Researcher: The target is a flavodoxin-like domain-containing protein from Gammaproteobacteria: MAKLNLVVGSMLGAAEYVADHVANLLEQAGHQTRIHNPAKLAEVLDDAGSILLVVTSTHGAGDVPDNLQPFAKDLAEQHPDLNSLKYGVIALGDSSYDTFCQGGKTLDRMLAECGASRIGERLDIDVTQHEIPEDAAEVWIRDWMTMIA

The starting minibinder is: QKIRLNVTMIVGSGKSIDEIKEEIKKEVEEFLKGLDPKEIENIIITVKVIRKDKINEPDGYEDYRVLIYPKKDENGDWYFEVKVYFPSRADYQ

Modelled complex:
């Protein structure tokens, strides 16, 4: 049984319900989850030994969504030592844009630059190919969970 | 058992997002009365909501997403947890 902090980048969109879907699947598997929306870096880091799962879309010209911006800004400004933090990333995007999944790619890079270790590969969900992105996330999370046990 | 549904709902032109969410939740709860939570893994419903004054517009709809999970309450009794979301297309880039 692991503790997972999910941070959500989406106010009214697919990342919010994808995060809820994977949180439910993680809890069904016996893990504890907490969803942060809006996310605050200090609250996530206070939960020692927890695993971070980033679930985010991309906003504007490749930006991190507004509700995840404070979390991202704190990472960039504080440069915390995250050598003990393990994480995963579920990114949502639209492949018709040059900035496909850039929000998730940005957070993946920032966490790694602070020393965090990514569990498995980042999931990039193309919403033009997935009418129900929760189902793509479900396939990924069931495999991803085997790496945290 | 997983259930995936696409439904269409026509609403009054002046309804707020919160009012539409409540209407969706009430309709979903009626639908759920015919289901046994012990037999369901999860349910995802996409609700295409069309405001009355937008019926003839090709993009005159908004999709709502409903996520439904069987849960046990503190007494161990099964129920359905229902969450209704308004996923904006502006969330994608």
């Amino acid at each position: 049984m692991a503790k997972l902090n999910l941070v959500v980048g989406s106010m009214l969109g697919a990342a919010e319900y994808v995060a809820d879907h994977v949180a439910n699947l993680l809890e069904q598997a016996g893990h504890q989850t907490r969803i942060h929306n809006p996310a605050k870096l200090a609250e996530v880091l206070d939960d020692a030994g927890s695993i971070l799962l980033v679930v985010t879309s991309t906003h504007g010209a490749g930006d991190v969504p507004d509700n995840l911006q404070p979390f991202a800004k704190d990472l960039a400004e504080q440069h915390p030592d995250l050598n003990s933090l393990k994480y995963g990333v579920i990114a949502l995007g639209d492949s018709s844009y040059d900035t496909f999944c850039q929000g998730g790619k940005t957070l993946d890079r920032m966490l790694a630059e602070c020393g965090a270790s990514r569990i498995g590969e980042r999931l990039d969900i193309d919403v033009t190919q997935h009418e129900i992105p929760e189902d793509a996330a479900e396939v990924w999370i069931r495999d991803w969970m085997t790496m945290i046990a | 058992q997983k259930i995936r549904l696409n439904v269409t709902m026509i609403v009054g032109s002046g309804k707020s997002i919160d009012e539409i969410k409540e209407e969706i939740k009430k309709e979903v709860e009626e639908f759920l009365k015919g289901l046994d939570p012990k037999e369901i893994e999860n349910i995802i419903i996409t609700v295409k909501v069309i405001r009355k004054d937008k019926i003839n517009e090709p993009d005159g709809y908004e999709d709502y997403r409903v996520l439904i999970y069987p849960k046990k309450d503190e007494n161990g009794d099964w129920y359905f947890e229902v969450k209704v979301y308004f996923p904006s297309r502006a969330d994608y880039q």

Modeller: All structures and outcomes here are computed predictions, untested by experiment.

Researcher: Binder Arg4 lies against target Ile132 and salt-bridges Asp135, while binder Lys71 grazes target Asn24 and Glu27. With Arg4 to Lys and Lys71 to Gly, which way would binding move?

Modeller: Sharply downward, the predictions say. No reliable pose emerges, so contacts cannot explain the drop.

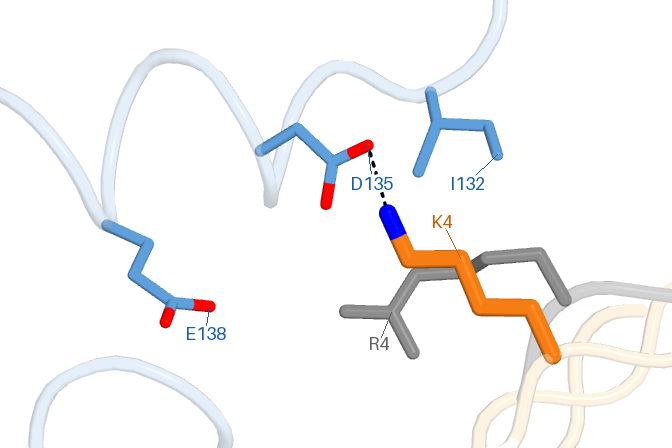
Arg4 to Lys (old side chain gray, new orange) near target Ile132, Asp135 and Glu138 (blue). Here and below, any dashes link polar atoms that lie close in one sampled model; a bond that most other predictions lack is treated as absent in the text.

Researcher: Binder Asp91 hydrogen-bonds to target Ser10 and touches Gly13. Is Asp91 to Ser with Lys71 to Arg a gain, a loss or neutral?

Modeller: A predicted loss. Binder Arg71 stays peripheral, and Ser91 only skims target Gly13, Ala14 and Ser57. Serine may be too short here, though neither edit is isolated.

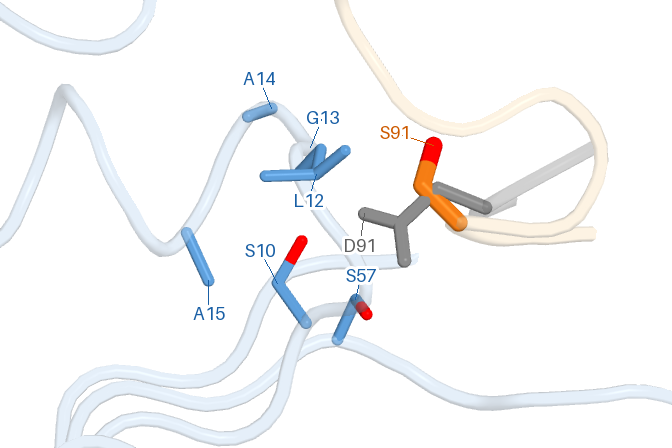
Asp91 to Ser near target Ser10, Gly13, Ala14 and Ser57.

Researcher: Binder Glu41 pairs with target Arg142 near Glu138; binder Tyr85 covers target Glu16, Tyr17 and Asp20, hydrogen-bonding to the last. Any binding penalty from Arg4 to Gln, Glu41 to Ala and Tyr85 to Phe?

Modeller: Yes, a predicted penalty. Gln4 keeps only a hydrogen bond to target Asp135, Ala41 loses contact, and Phe85 packs without the hydroxyl's bond. Losing salt bridges may be the cost.

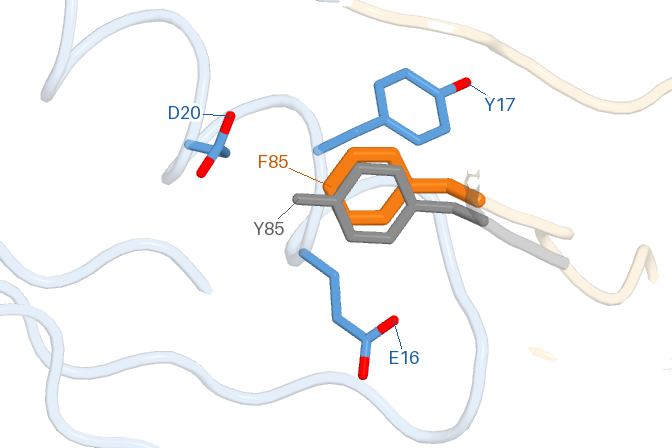
Tyr85 to Phe beside target Glu16, Tyr17 and Asp20.

Researcher: Binder Lys2 and Lys83 pair with target Glu138 and Asp20 respectively, and binder Asn42 touches target His21. Where would Lys2 to Arg, Asn42 to Val and Lys83 to Tyr take binding?

Modeller: Far downward, by prediction. The binder cannot be placed with confidence. Removing the charge facing target Asp20 could contribute, but the edits are inseparable.

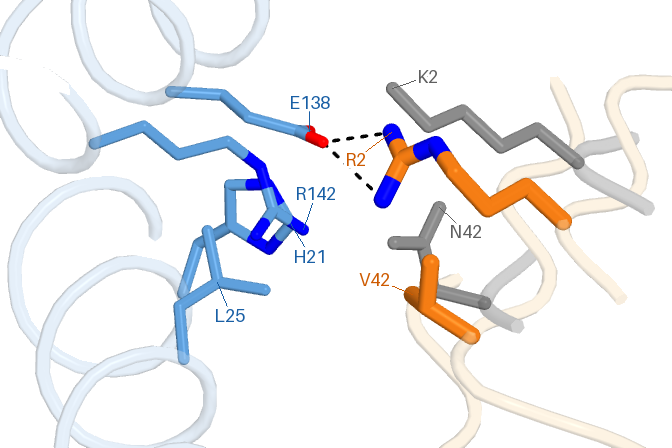
Lys2 to Arg and Asn42 to Val near target His21, Leu25, Glu138 and Arg142.

Researcher: Binder loop residue Glu39 has no lasting target contact. How would you label Glu39 to Lys?

Modeller: Neutral, as modelled. Lysine finds no partner either, probably explaining why the reversed charge is tolerated. The starting design remains the running best.

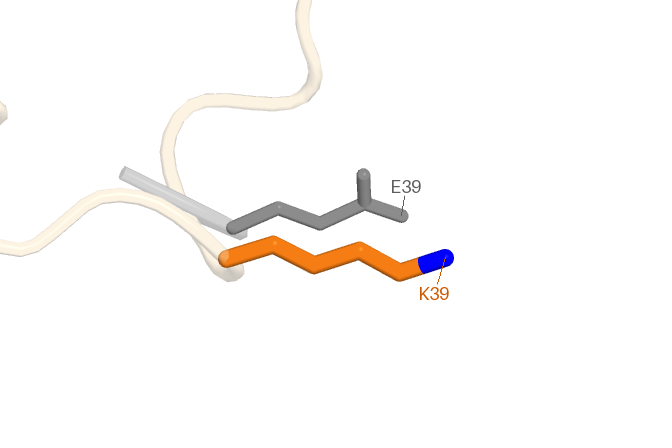
Glu39 to Lys, with no target residue near enough to draw.

Researcher: Binder Leu67 rests on target Tyr17 and His21, and binder Phe86 brushes target Leu12. Any penalty from Leu67 to Tyr with Phe86 to Ile?

Modeller: Yes, a computed one. Tyr67 turns to target Glu134, packing and hydrogen-bonding there, while Ile86 grazes target Tyr17. The new bond may not repay leucine's lost packing against the helix.

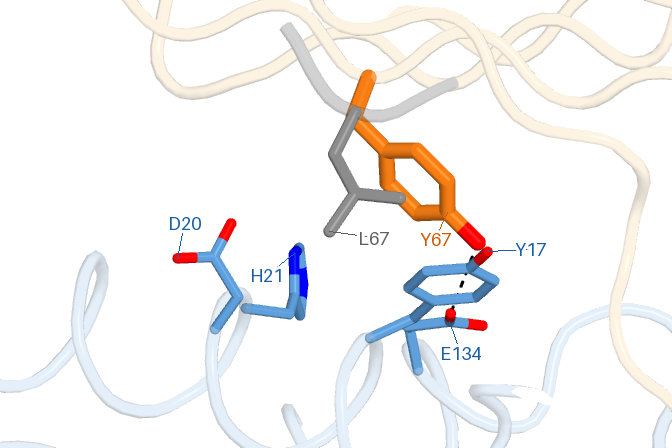
Leu67 to Tyr among target Tyr17, Asp20, His21 and Glu134.

Researcher: Binder Tyr69 hydrogen-bonds to target His21 and lies against it and Asn24; binder Tyr92 contacts target Ala14 and Val127. Which way does binding go with Tyr69 to Gln and Tyr92 to Met?

Modeller: Downward is the prediction. Gln69 keeps target Asn24 and bonds to Gln28 but loses His21. Met92 merely skims target Asp94 and Tyr97. Reduced packing at either site could be responsible.

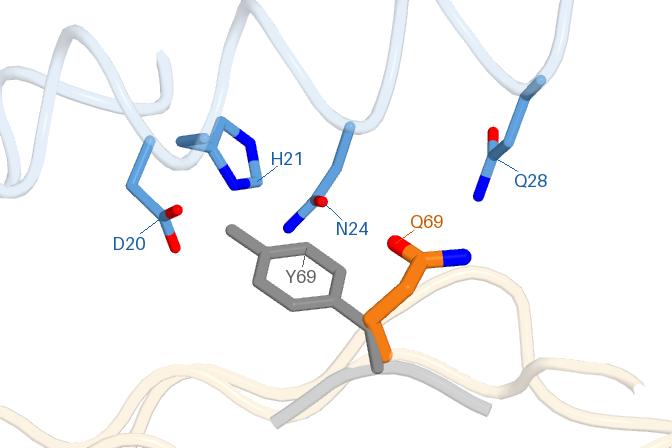
Tyr69 to Gln near target His21, Asn24 and Gln28.

Researcher: Binder Gln93 makes backbone hydrogen bonds with target Thr58 and Asp94 and nestles against Thr58, His59, Gly60 and Tyr97. Binder Ala90 grazes target His59. Gain, loss or neutral for Tyr85 to Phe, Ala90 to Glu and Gln93 to His?

Modeller: A predicted gain, and this mutant becomes the running best. Phe85 keeps its packing, Glu90 has no stable partner, and His93 only brushes target His59. Binder Asp91 also loses its hold, so the contacts don't explain the improvement.

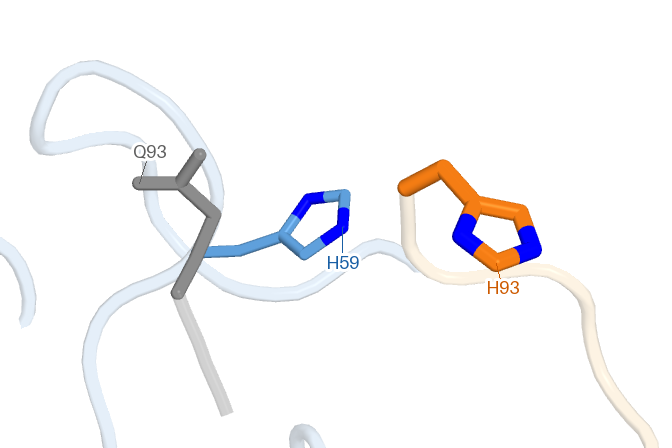
Gln93 to His near target His59, with the old binder overlaid on the new pose.

Researcher: Binder Phe85 now covers target Glu16, Tyr17 and Asp20, and Arg4 still holds target Ile132 and Asp135. Any penalty from Arg4 to Leu with Phe85 to Ala?

Modeller: Yes, a large predicted penalty, with no dependable pose. Giving up both a charge pair and an aromatic surface is plausibly too much.

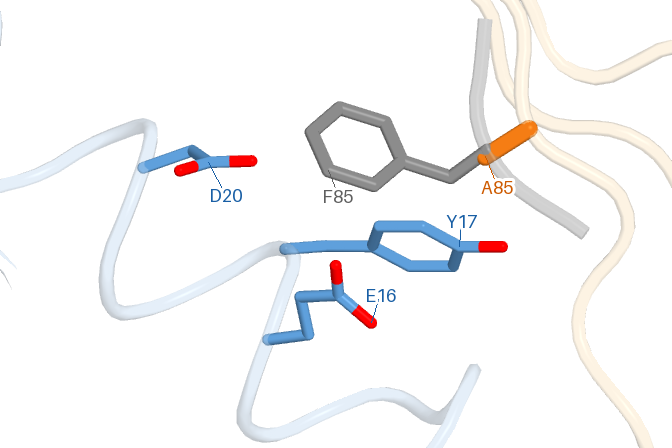
Phe85 to Ala beside target Glu16, Tyr17 and Asp20.

Researcher: Binder Tyr92 now leans on target His59. If the running best acquires Phe85 to His and Tyr92 to Phe, where does binding move?

Modeller: Probably nowhere; the prediction stays flat, and neither edit is kept. His85 touches target Tyr17 and bonds to Asp20, while Phe92 settles against target Ala14, Ser57, Leu92, Gly93 and Val127. Better packing there may offset poorer packing along the helix.

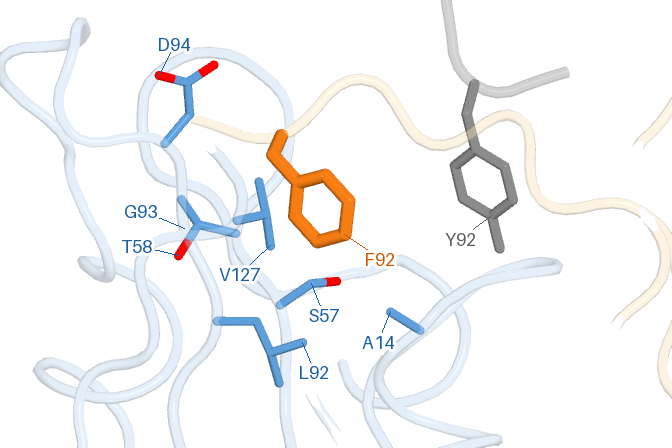
Tyr92 to Phe near target Ala14, Leu92 and Val127, with the old binder overlaid on the new pose.

Researcher: Binder Lys2, Arg4 and Glu41 salt-bridge target Glu138, Asp135 and Arg142 respectively. What label fits Lys2 to Glu, Arg4 to Lys and Glu41 to Ile?

Modeller: A large predicted loss. Glu2 faces the like-charged target Glu138, Lys4 keeps its bridge but loses target Ile132, and Ile41 makes a backbone hydrogen bond to target Gln28. Repulsion and lost packing on this acidic patch may both contribute.

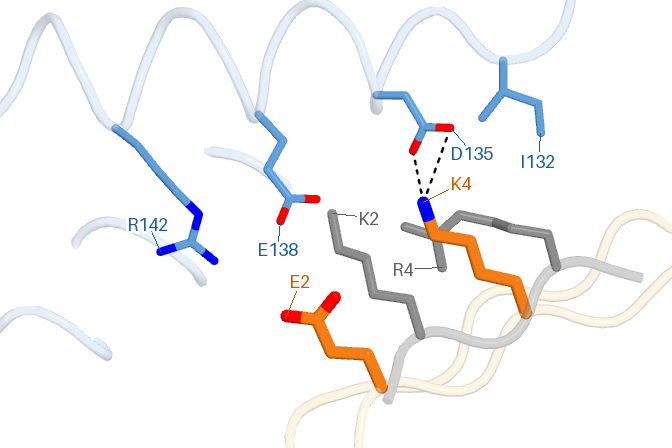
Arg4 to Lys and Lys2 to Glu near target Ile132, Asp135 and Glu138.

Researcher: Binder Tyr92 rests on target His59, which binder His93 scarcely reaches. Any penalty from Tyr92 to Ile with His93 to Arg?

Modeller: None; it's a predicted bonus, and both edits carry forward. Ile92 fits against target Leu92, Gly93 and Val127. Arg93 makes backbone bonds with target Thr58 and Asp94, lies along Thr58, His59 and Tyr97, and bonds to Gly60's backbone. Together, hydrophobic packing and hydrogen bonds probably anchor the binder's tail among these loops.

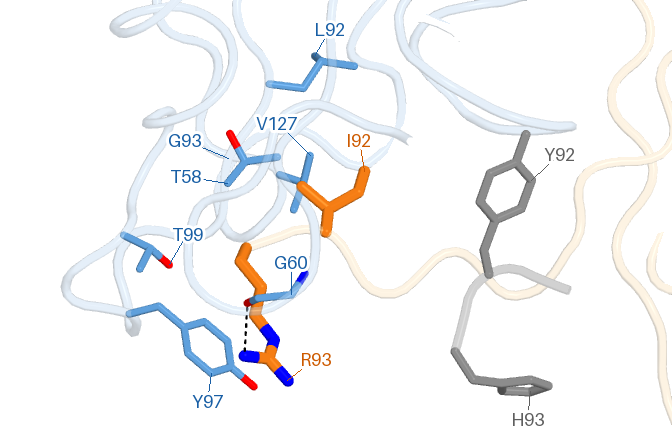
His93 to Arg and Tyr92 to Ile near target Thr58, Gly60, Tyr97 and Val127, with the old binder overlaid on the new pose.

Researcher: Binder Tyr69 still contacts target His21 and Asn24. Which direction would Tyr69 to Trp move binding?

Modeller: Upward, as modelled, making this the running best. Trp69 gives up the hydrogen bond but spans target His21, Asn24, Leu25 and Gln28, and binder Ile44 gains contact with His21. Covering more helix seems worth more than the hydroxyl.

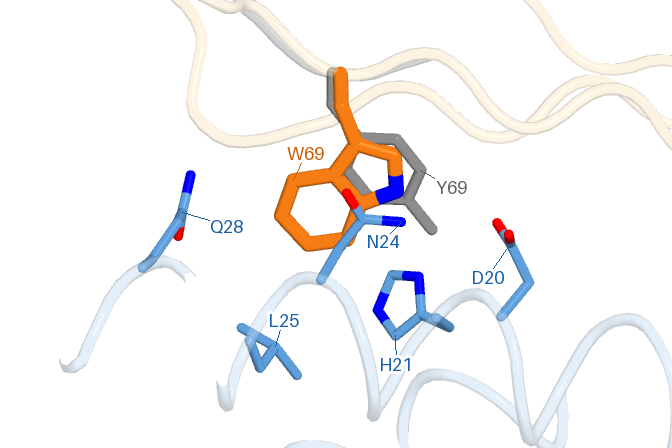
Tyr69 to Trp beside target His21, Asn24, Leu25 and Gln28.

Researcher: Binder Arg65 lies on target Tyr17, bonds to Glu131's backbone and salt-bridges Glu134. Gain, loss or neutral for Arg65 to Glu?

Modeller: A large computed loss, without a trustworthy pose. Glutamate cannot replace those bonds and probably repels the target's acids.

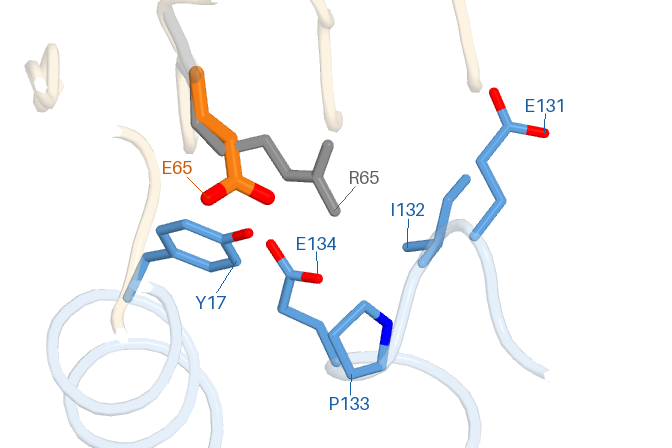
Arg65 to Glu, overlaid on the earlier pose, near target Tyr17, Glu131 and Glu134.

Researcher: Binder Ile44 sits against target His21, Ile132 and Glu134. Any penalty from Ile44 to Tyr?

Modeller: Yes, a heavy one is predicted. Tyr44 packs and hydrogen-bonds with target His21 alone, and binder Arg4 loses target Ile132 and Asp135. The ring may be too bulky, prying that patch away.

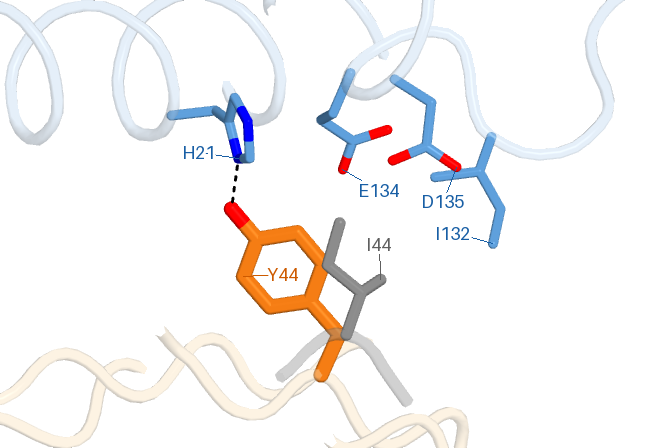
Ile44 to Tyr among target His21, Ile132, Glu134 and Asp135.

Researcher: Binder Arg4 and Ile44 both touch target Ile132. Where would Arg4 to Gln with Ile44 to Val send binding?

Modeller: Steeply downward, by prediction. Gln4 keeps target Ile132 but trades the Asp135 salt bridge for a hydrogen bond, while Val44 hardly reaches isoleucine's partners. Lost charge, looser packing or both could explain it.

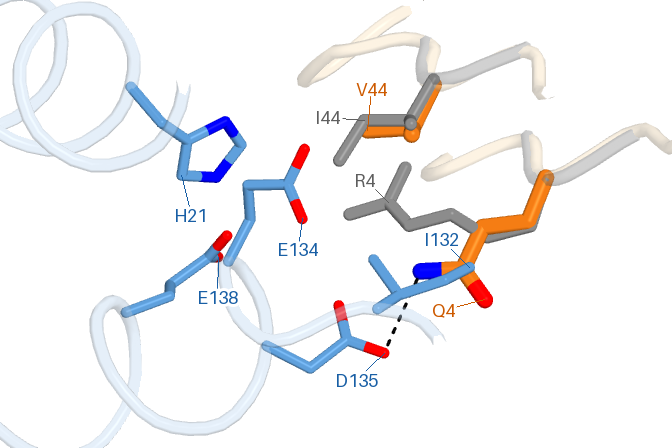
Ile44 to Val and Arg4 to Gln near target His21, Ile132, Glu134 and Asp135.

Researcher: Binder Phe86 skims target Leu12, and binder Arg93 grips the target loops around Thr58 and Asp94, including Phe100's backbone. How would you label Phe86 to Ile with Arg93 to His?

Modeller: Predicted neutral, so the running best stands. Ile86 meets target Leu12. His93 loses the bonds to target Gly60 and Phe100 but keeps similar packing and the backbone bonds with Thr58 and Asp94, which may suffice.

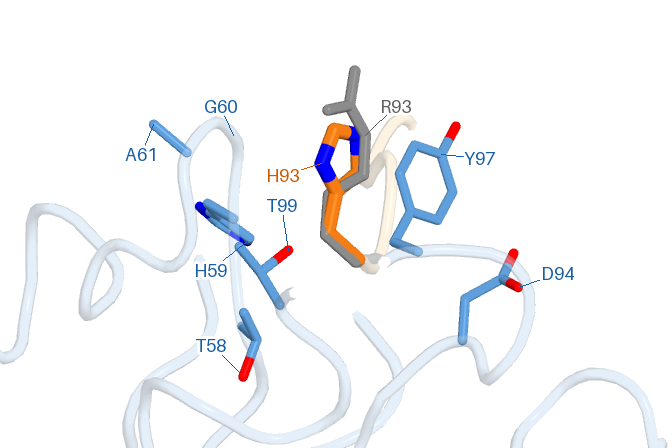
Arg93 to His among target Thr58, His59, Gly60, Asp94 and Tyr97.

Researcher: Which design is best overall?

Modeller: The one carrying Tyr69 to Trp, Tyr85 to Phe, Ala90 to Glu, Tyr92 to Ile and Gln93 to Arg. It is predicted to be far better than the start, with a confidently modelled interface: QKIRLNVTMIVGSGKSIDEIKEEIKKEVEEFLKGLDPKEIENIIITVKVIRKDKINEPDGYEDYRVLIWPKKDENGDWYFEVKVFFPSREDIR

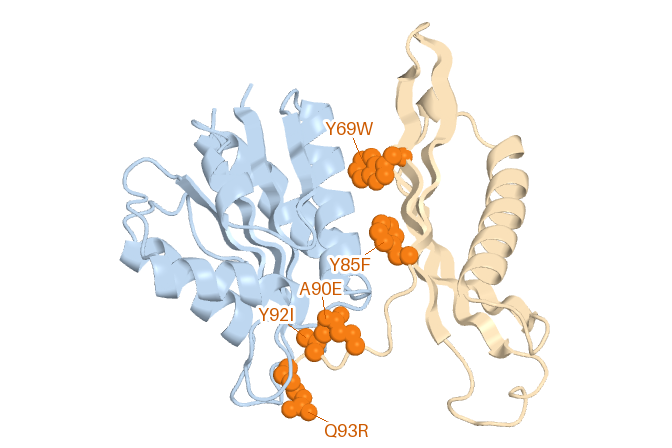
The final complex, with the target pale blue, the binder pale orange and changed side chains as orange spheres.

Researcher: What does this target want from a binder?

Modeller: The predictions favor positive binder residues facing target acids: Arg65 at Glu134 most clearly, and, judging from combined edits, Lys2 at Glu138, Arg4 at Asp135 and Lys83 at Asp20. Along the target helix from Glu16 to Gln28, they favor the binder's broad Trp69, an aromatic at 85, and medium-sized hydrophobic Leu67 and Ile44.

At the target's loops, they favor a hydrophobic binder residue such as isoleucine at 92, beside arginine or histidine at 93 with its backbone bonded. Binder Glu90 ends up hydrogen-bonding to target Ser10, Ser57 and His59, though its contribution is never isolated. They disfavor an acid at binder position 65 and probably 2, a bulky ring at 44, and combinations that remove Arg4 while shrinking 44 or 85.